# Antibody Fv design against a regulator of ribonuclease activity B domain

A lone lysine stood out in an otherwise acidic site on the target, a regulator of ribonuclease activity B domain-containing protein from Betaproteobacteria. All structures and binding effects described here were computed, not measured, and may be mistaken.

Target sequence: MTRYIDFTFLFAEPDEAEAFADDCAELEYQVDISEYDGDDDRYGWIAIVTLKMEPHSAPMTAAEIAMRGFATRHGGRYAGWA

Starting Fv: VH: EVQLVESGAEVKKPGSSVKVSCKASGGFFKFWNISWVRQAPGQGLEWMGGIKVASGKTNYAQKFQGRVTITADRSTSTVYMELSGLRSEDTAVYYCARLFFLNLKPKEPLWGRGTLVTVSS VL: QSVLTQPPSASGTPGQRVTISCSGSSSNIGDNLVYWYQQLPGTAPKLLIYRDNQRPSGVPDRFSGSKSGTSASLAISGLRSEDEADYYCATWDDSLNAWVFGGGTKLTVL

Modelled complex:
Amino acid sequence: MTRYIDFTFLFAEPDEAEAFADDCAELEYQVDISEYDGDDDRYGWIAIVTLKMEPHSAPMTAAEIAMRGFATRHGGRYAGWA
Amino acid sequence: EVQLVESGAEVKKPGSSVKVSCKASGGFFKFWNISWVRQAPGQGLEWMGGIKVASGKTNYAQKFQGRVTITADRSTSTVYMELSGLRSEDTAVYYCARLFFLNLKPKEPLWGRGTLVTVSS
Amino acid sequence: QSVLTQPPSASGTPGQRVTISCSGSSSNIGDNLVYWYQQLPGTAPKLLIYRDNQRPSGVPDRFSGSKSGTSASLAISGLRSEDEADYYCATWDDSLNAWVFGGGTKLTVL
Repeated sequence: MTRYIDFTFLFAEPDEAEAFADDCAELEYQVDISEYDGDDDRYGWIAIVTLKMEPHSAPMTAAEIAMRGFATRHGGRYAGWA
Repeated sequence: EVQLVESGAEVKKPGSSVKVSCKASGGFFKFWNISWVRQAPGQGLEWMGGIKVASGKTNYAQKFQGRVTITADRSTSTVYMELSGLRSEDTAVYYCARLFFLNLKPKEPLWGRGTLVTVSS
Repeated sequence: QSVLTQPPSASGTPGQRVTISCSGSSSNIGDNLVYWYQQLPGTAPKLLIYRDNQRPSGVPDRFSGSKSGTSASLAISGLRSEDEADYYCATWDDSLNAWVFGGGTKLTVL
């Protein structure tokens, strides 16, 4: 069953999060960037990509792989999905 | 800290057009999804359309298709809504807003203060 | 006629619990996330609930949202006079490719 899935990425600096979001925008993905207020002081910024799809589907796996690649390119950390 | 500031109130004649602006300050404007919502006196909220700033892709409510044009200027962090063929029933407060969901414990969603557009002869 | 149906009015007494319903279809509430807005007279709408049941920072926990099937509900417990306002539900509609709002509910605190 399709639903909204949030993919979370953490960045130290805002320009890293922006570069990640630029890559996501090429795929028409919706990205929300804000200051990170979690427990890990290494990261000041959070990017959340929200996609509507079937959990554990081939499209979800492909999207997850692509976004993890974007995050790695720009120094970000993948924090999972929900 | 993030703000949306709309242009000022306007008085228009029937048959003319209006172009309302919405300037963003703070935040990552180019990744936002900005909507225009209007409210006629004593009436409810009515979604007119929206724009994904990054791509320029728009969606319009069917009622306004052909009369409304929403654009964004990333260099000035501004979104515009132009409504043509104005009629008296277009008299309303026009809001720009970020309606699309913000994730866990988001900052408060942003609505502009609203711009009154009055259509009278 | 609104795509999402809300009662035009609701009322309660201070301290009570009131609920406001929002009825839609599979193409909107059934498949998409529901948002609730409070509008005090003369002001812009304010987000109360996002993604069916989440509260933004600064919204008291006496406001709660829920969803079942194609219907959503806003509950306000411990009702106060300042809760007297208009309340709107909203969501995305897949068939219309548009945001849709309920017609609004005027809440009176007696």

Numbering is sequential along each chain. Binder residues carry VH or VL, and unprefixed residues belong to the target. Each trial modified the current lead, initially the starting Fv.

## CDR-H1 and the light-chain loops

Trial 1 combined VH Phe28Glu with VL Leu33Tyr. The phenylalanine had rested against Glu18, Ile33 and Trp45, and the leucine against Tyr4. The variant was far inferior by the score and could not be placed reliably on the target. A carboxylate beside Glu18 was plausibly repelled, although neither mutation was tested alone.

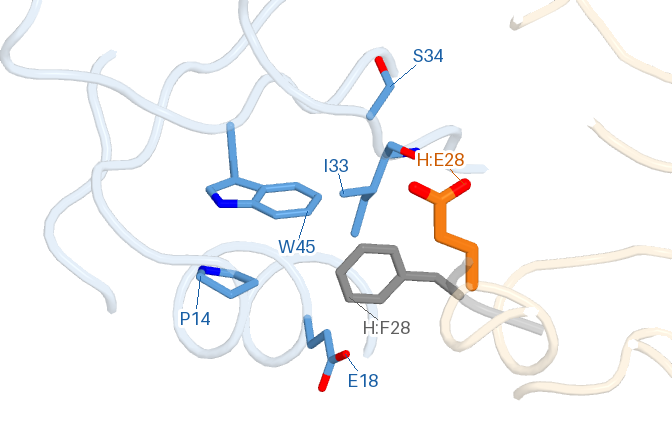
VH Phe28Glu near Glu18, Ile33 and Trp45, with the old side chain gray, the new one orange and target residues blue. Only one of the repeated predictions is pictured each time, with dashes for its possible hydrogen bonds; some don't hold up in repeat predictions, and the text doesn't count them.

Trial 2 introduced VL Asp31Ser and VL Asp94Gln, whose aspartates had held Lys52 by a backbone hydrogen bond and a salt bridge, respectively. Predicted binding was much weaker, and no dependable binding mode emerged. The lysine probably needed an acidic partner nearby.

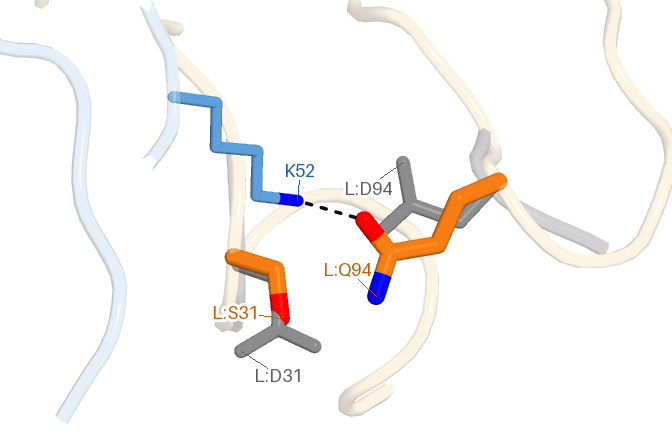
VL Asp31Ser and VL Asp94Gln beside Lys52.

In trial 3, VH Lys30Gly and VH Phe31Gly removed a lysine paired with Glu18 and Asp22 and a ring lying against Glu18, Ala21, Asp22 and Ile33. This design was far inferior by the score, and its placement was uncertain. The glycines presumably sacrificed both charge pairing and packing, and may have loosened the loop.

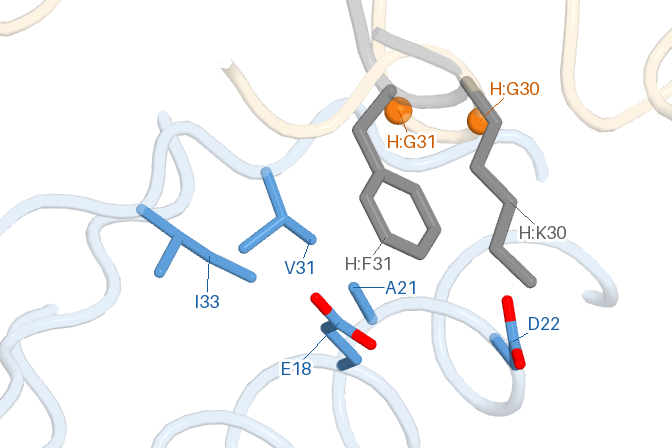
VH Lys30Gly and VH Phe31Gly near Glu18, Ala21, Asp22 and Ile33.

Trial 4 altered a Tyr4 contact with VL Leu33Phe and the Lys52 salt bridge with VL Asp94Val. The Fv was predicted to bind much more weakly. The phenylalanine still met Tyr4, but the valine made no lasting contact, and VL Asn32 lost its hydrogen bond to Lys52. A new salt bridge from VL Asp31 to that lysine apparently did not compensate.

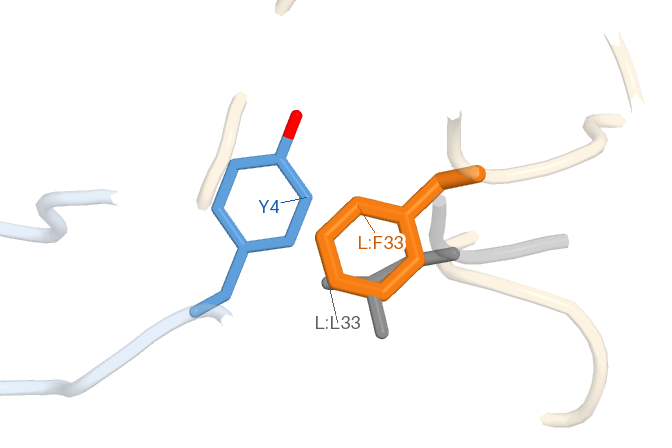
VL Leu33Phe beside Tyr4.

## The heavy-chain loops across helix and strands

Trial 5 paired VH Phe28Met, at the Glu18, Ile33 and Trp45 patch, with VH Asn103Asp, whose amide had contacted Ile48 and hydrogen-bonded to Thr50. The result was inferior by the score. Methionine retained only Ile33, while the aspartate lay against Asp32 and formed a backbone hydrogen bond. Reduced packing and neighboring like charges were both possible causes.

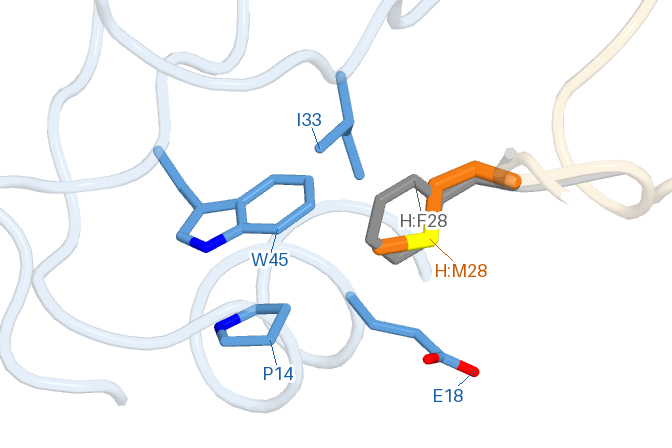
VH Phe28Met near Pro14, Glu18, Ile33 and Trp45.

In trial 6, VH Phe31Val replaced the ring spanning the target helix and Ile33, and VH Leu102Gln changed a residue touching Asp32. Binding was predicted to weaken. The glutamine added contacts with Ile48 and Thr50, including a hydrogen bond to the latter, but valine reached only Ile33. Lost helix coverage may have outweighed the gains in CDR-H3.

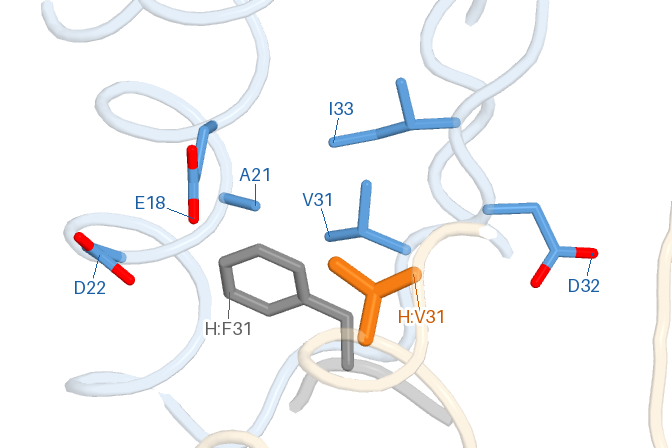
VH Phe31Val near Glu18, Ala21, Asp22 and Ile33.

Trial 7 made VH Ser55Leu and VH Lys105Ser at positions with no persistent target contact. The variant was predicted to bind more tightly and became the current lead. The leucine settled against Glu28, whereas the serine only grazed Ser34. Added packing from CDR-H2 was a likely explanation, though the mutations were not separated.

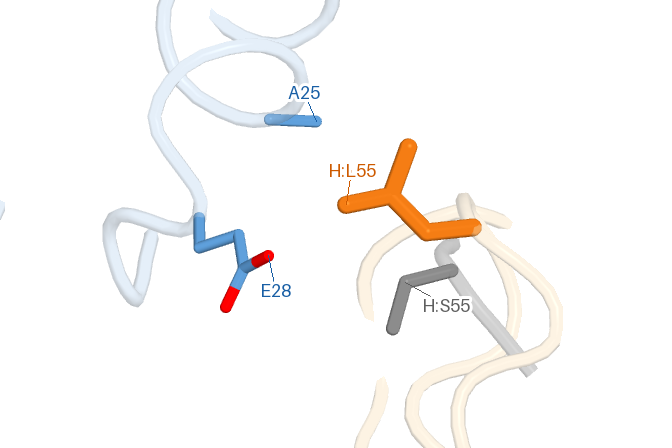
VH Ser55Leu beside Ala25 and Glu28.

Trial 8 enlarged two residues through VH Ala54Leu and VH Ser105His; the originals had brushed Ala25 and Ser34, respectively. By the score, this was inferior to the current lead. Histidine pressed against Ser34, the leucine remained marginal, and the salt bridge from VL Asp94 to Lys52 disappeared. The extra bulk may have shifted the Fv.

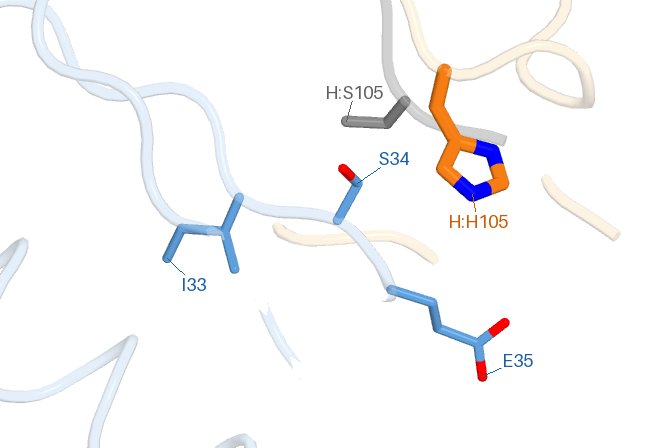
VH Ser105His near Ile33, Ser34 and Glu35.

Trial 9 applied VH Phe31Arg to the helix-facing ring and VH Ser105Pro to the serine near Ser34. Weaker binding was predicted. Arginine formed salt bridges with Glu18 and Asp22, hydrogen-bonded to the Ala21 backbone and still met Ile33, while proline had no stable contact. Exposed ion pairs may have been worth less than aromatic packing, or proline may have strained CDR-H3.

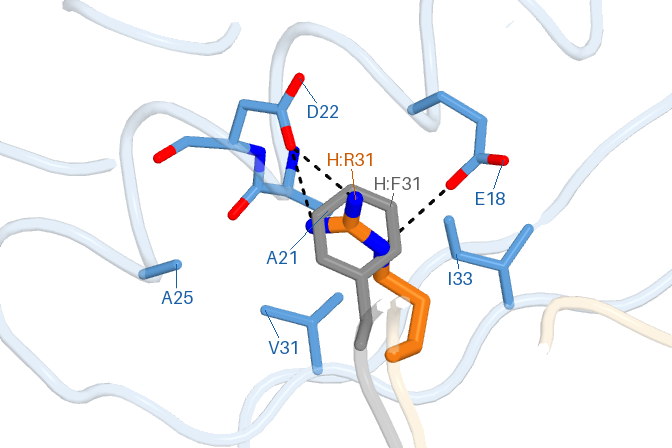
VH Phe31Arg near Glu18, Ala21, Asp22 and Ile33.

## The strand surface and its margins

Trial 10 combined VH Ser105Thr, beside Ser34, with VL Arg51Asp, which replaced the salt-bridge partner of Asp6. The design was far inferior by the score. Threonine skimmed Ser34 as serine had, but the aspartate no longer engaged the target. Charge reversal opposite Asp6 was the likelier cause.

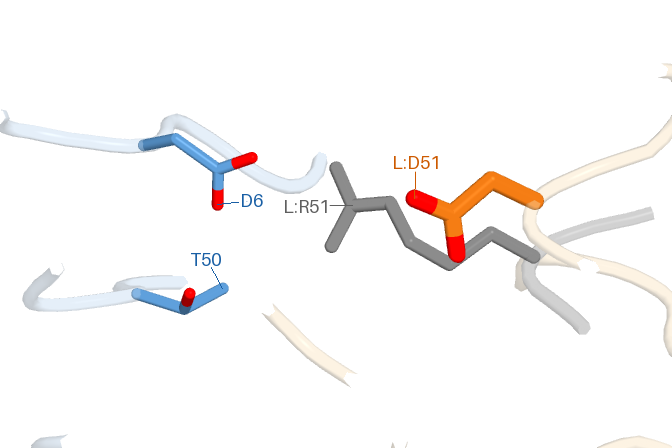
VL Arg51Asp near Asp6 and Thr50.

In trial 11, VH Asn33Thr and VH Phe101Arg replaced residues lightly touching Gln30 and Asp32, respectively. The Fv was predicted to bind more weakly. Threonine lost contact, and arginine only brushed Gln30 and Asp32. These small differences did not explain the outcome.

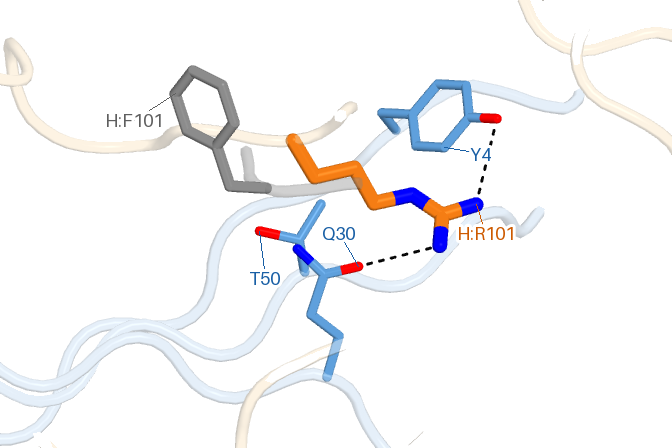
VH Phe101Arg near Tyr4, Gln30 and Thr50.

Trial 12 introduced VH Leu104His, where leucine had grazed Ser34, and VL Leu33Trp, where leucine had rested on Tyr4. It proved inferior by the score. Histidine reached Ile48, tryptophan covered Tyr4 and Thr50, and VH Lys107 paired with Asp37. The added contacts left the decline unexplained, though larger rings may have been harder to accommodate.

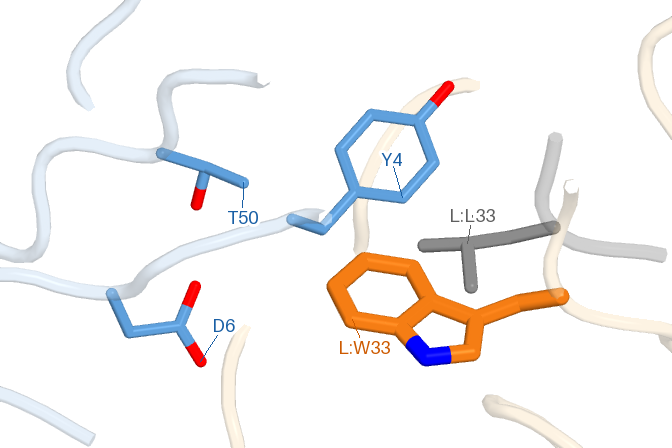
VL Leu33Trp near Tyr4, Asp6 and Thr50.

Trial 13 tested VH Phe28Leu and VH Asn33Leu. In the current lead, the ring lay against Ile33 and Trp45, and the asparagine just reached Gln30. Predicted binding weakened. VH Leu28 contacted Glu18 and Ile33 but not Trp45, while VH Leu33 stayed peripheral, suggesting that the aromatic contact mattered.

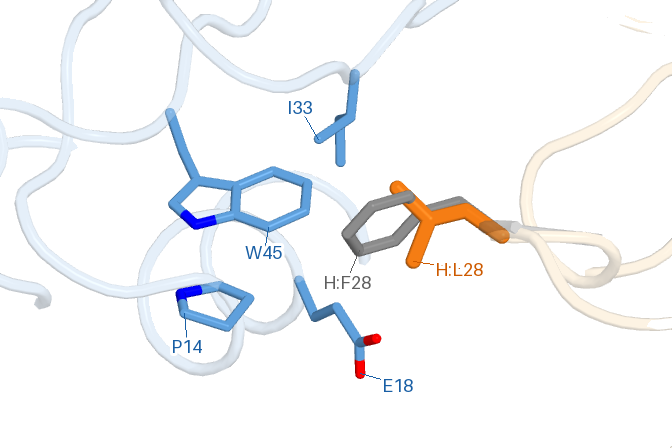
VH Phe28Leu near Glu18, Ile33 and Trp45.

## CDR-H3 and the Asp32 region

In trial 14, VH Leu102Thr replaced a leucine then resting on Thr50, and VH Ser105Leu replaced the serine bordering Ser34. The variant was superior by the score and became the current lead. Threonine met Asp32, while the new leucine had no lasting contact. VH Asn103 left Ile48 and hydrogen-bonded to Asp6, and VH Phe31 gained a backbone hydrogen bond to Gln30. VH Leu104 now lay against Asp32, Ile33, Ser34, Ile46 and Ile48. Together, the mutations seemed to reseat CDR-H3 on the strands.

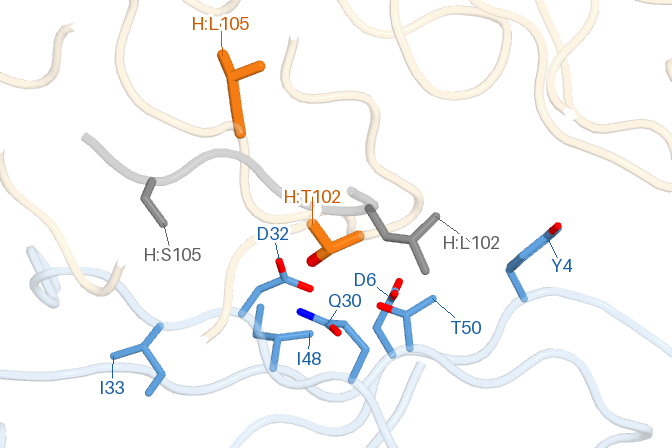
VH Leu102Thr and VH Ser105Leu near Asp6, Asp32, Ile48 and Thr50.

Trial 15 changed that Asp32 contact with VH Thr102Ile and the broadly packed leucine with VH Leu104Pro. The design was predicted to bind more weakly. Isoleucine moved onto Ile48 and Thr50, proline disengaged, and the VH Phe31 backbone bond was lost. A regained salt bridge between VH Arg98 and Asp32 apparently could not offset these losses.

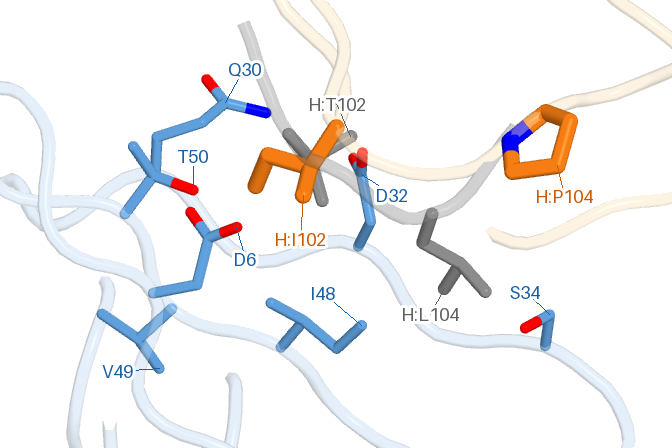
VH Thr102Ile and VH Leu104Pro near Asp32, Ser34, Ile48 and Thr50.

Trial 16 combined VH Phe28Lys, at the ring contacting Pro14, Glu18, Ile33 and Trp45, with VH Leu104Gln, at the leucine spanning the strands. The pair was inferior by the score. Lysine formed a salt bridge with Glu18 and kept Ile33 and Trp45, but glutamine retained only Ile48. Polar side chains probably suited these partly nonpolar patches less well.

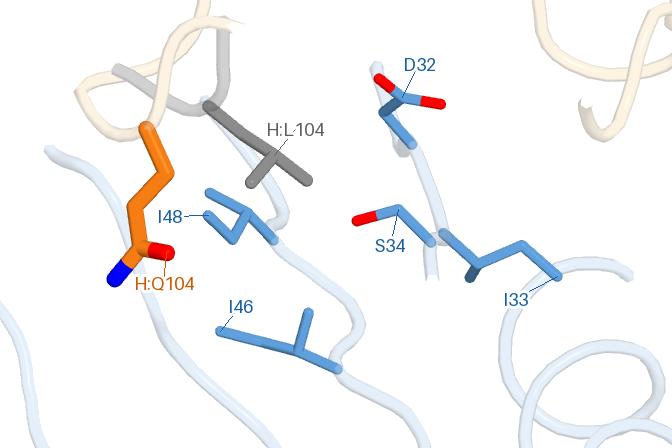
VH Leu104Gln near Asp32, Ile33, Ser34, Ile46 and Ile48.

Trial 17 made VH Thr102Ile and VL Asp94Ser, altering the Asp32 contact and the Lys52 salt bridge. Binding was predicted to be weaker. Isoleucine rested on Thr50 and made a backbone hydrogen bond to Asp32, while serine scarcely reached Lys52, which paired with VL Asp31 instead. The VH Phe31 backbone bond vanished as in trial 15, suggesting that threonine had helped maintain that arrangement.

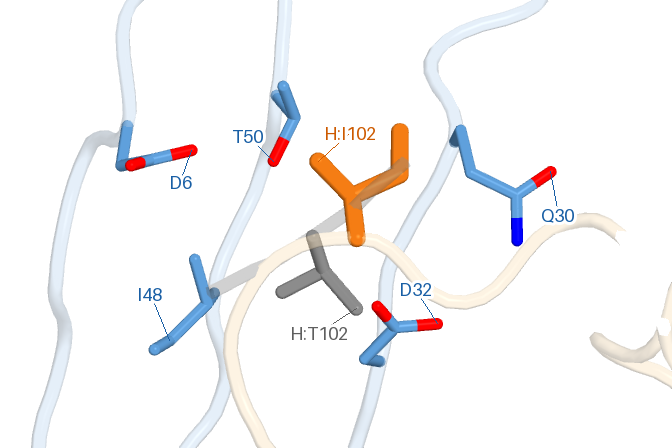
VH Thr102Ile near Gln30, Asp32, Ile48 and Thr50.

## The complete interface

The best design came from trial 14 and carried VH Ser55Leu, VH Leu102Thr and VH Lys105Leu relative to the start. It was far superior to the starting Fv by the score, and its interface was modelled with confidence.

Final Fv: VH: EVQLVESGAEVKKPGSSVKVSCKASGGFFKFWNISWVRQAPGQGLEWMGGIKVALGKTNYAQKFQGRVTITADRSTSTVYMELSGLRSEDTAVYYCARLFFTNLLPKEPLWGRGTLVTVSS VL: QSVLTQPPSASGTPGQRVTISCSGSSSNIGDNLVYWYQQLPGTAPKLLIYRDNQRPSGVPDRFSGSKSGTSASLAISGLRSEDEADYYCATWDDSLNAWVFGGGTKLTVL

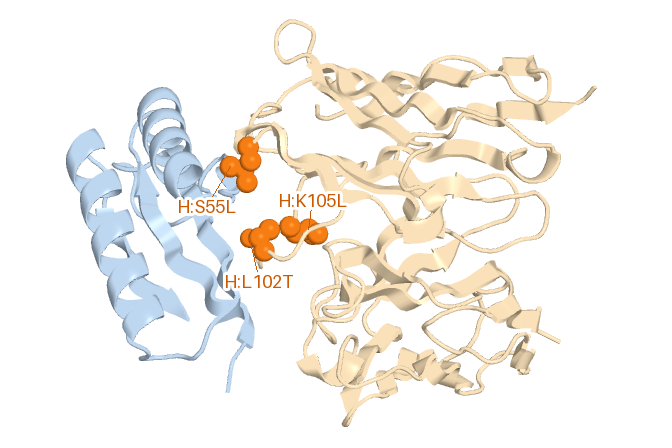
The final complex, with the target pale blue, the binder pale orange and side chains differing from the start as orange spheres.

The predictions favored nonpolar heavy-chain packing: aromatic rings at VH 28 and VH 31 around Ile33, leucine at VH 55 against Ala25 and Glu28, and leucine at VH 104 across the strands. Threonine at VH 102, together with leucine at VH 105, accompanied the preferred CDR-H3 fit, in which VH Asn103 bonded to Asp6. Tyr4 was served by VH Phe101, VL Asn32 and VL Leu33.

Complementary charges completed the modelled interface, with VL Arg51 facing Asp6, VL Asp94 facing Lys52, VH Lys30 facing Asp22 and VH Lys57 facing Glu28. Although mutations were always tested in pairs, the predictions argued against removing the light-chain salt bridges, replacing the CDR-H1 rings, placing an aromatic residue at VL 33, or exchanging VH Leu104 for proline or a polar side chain.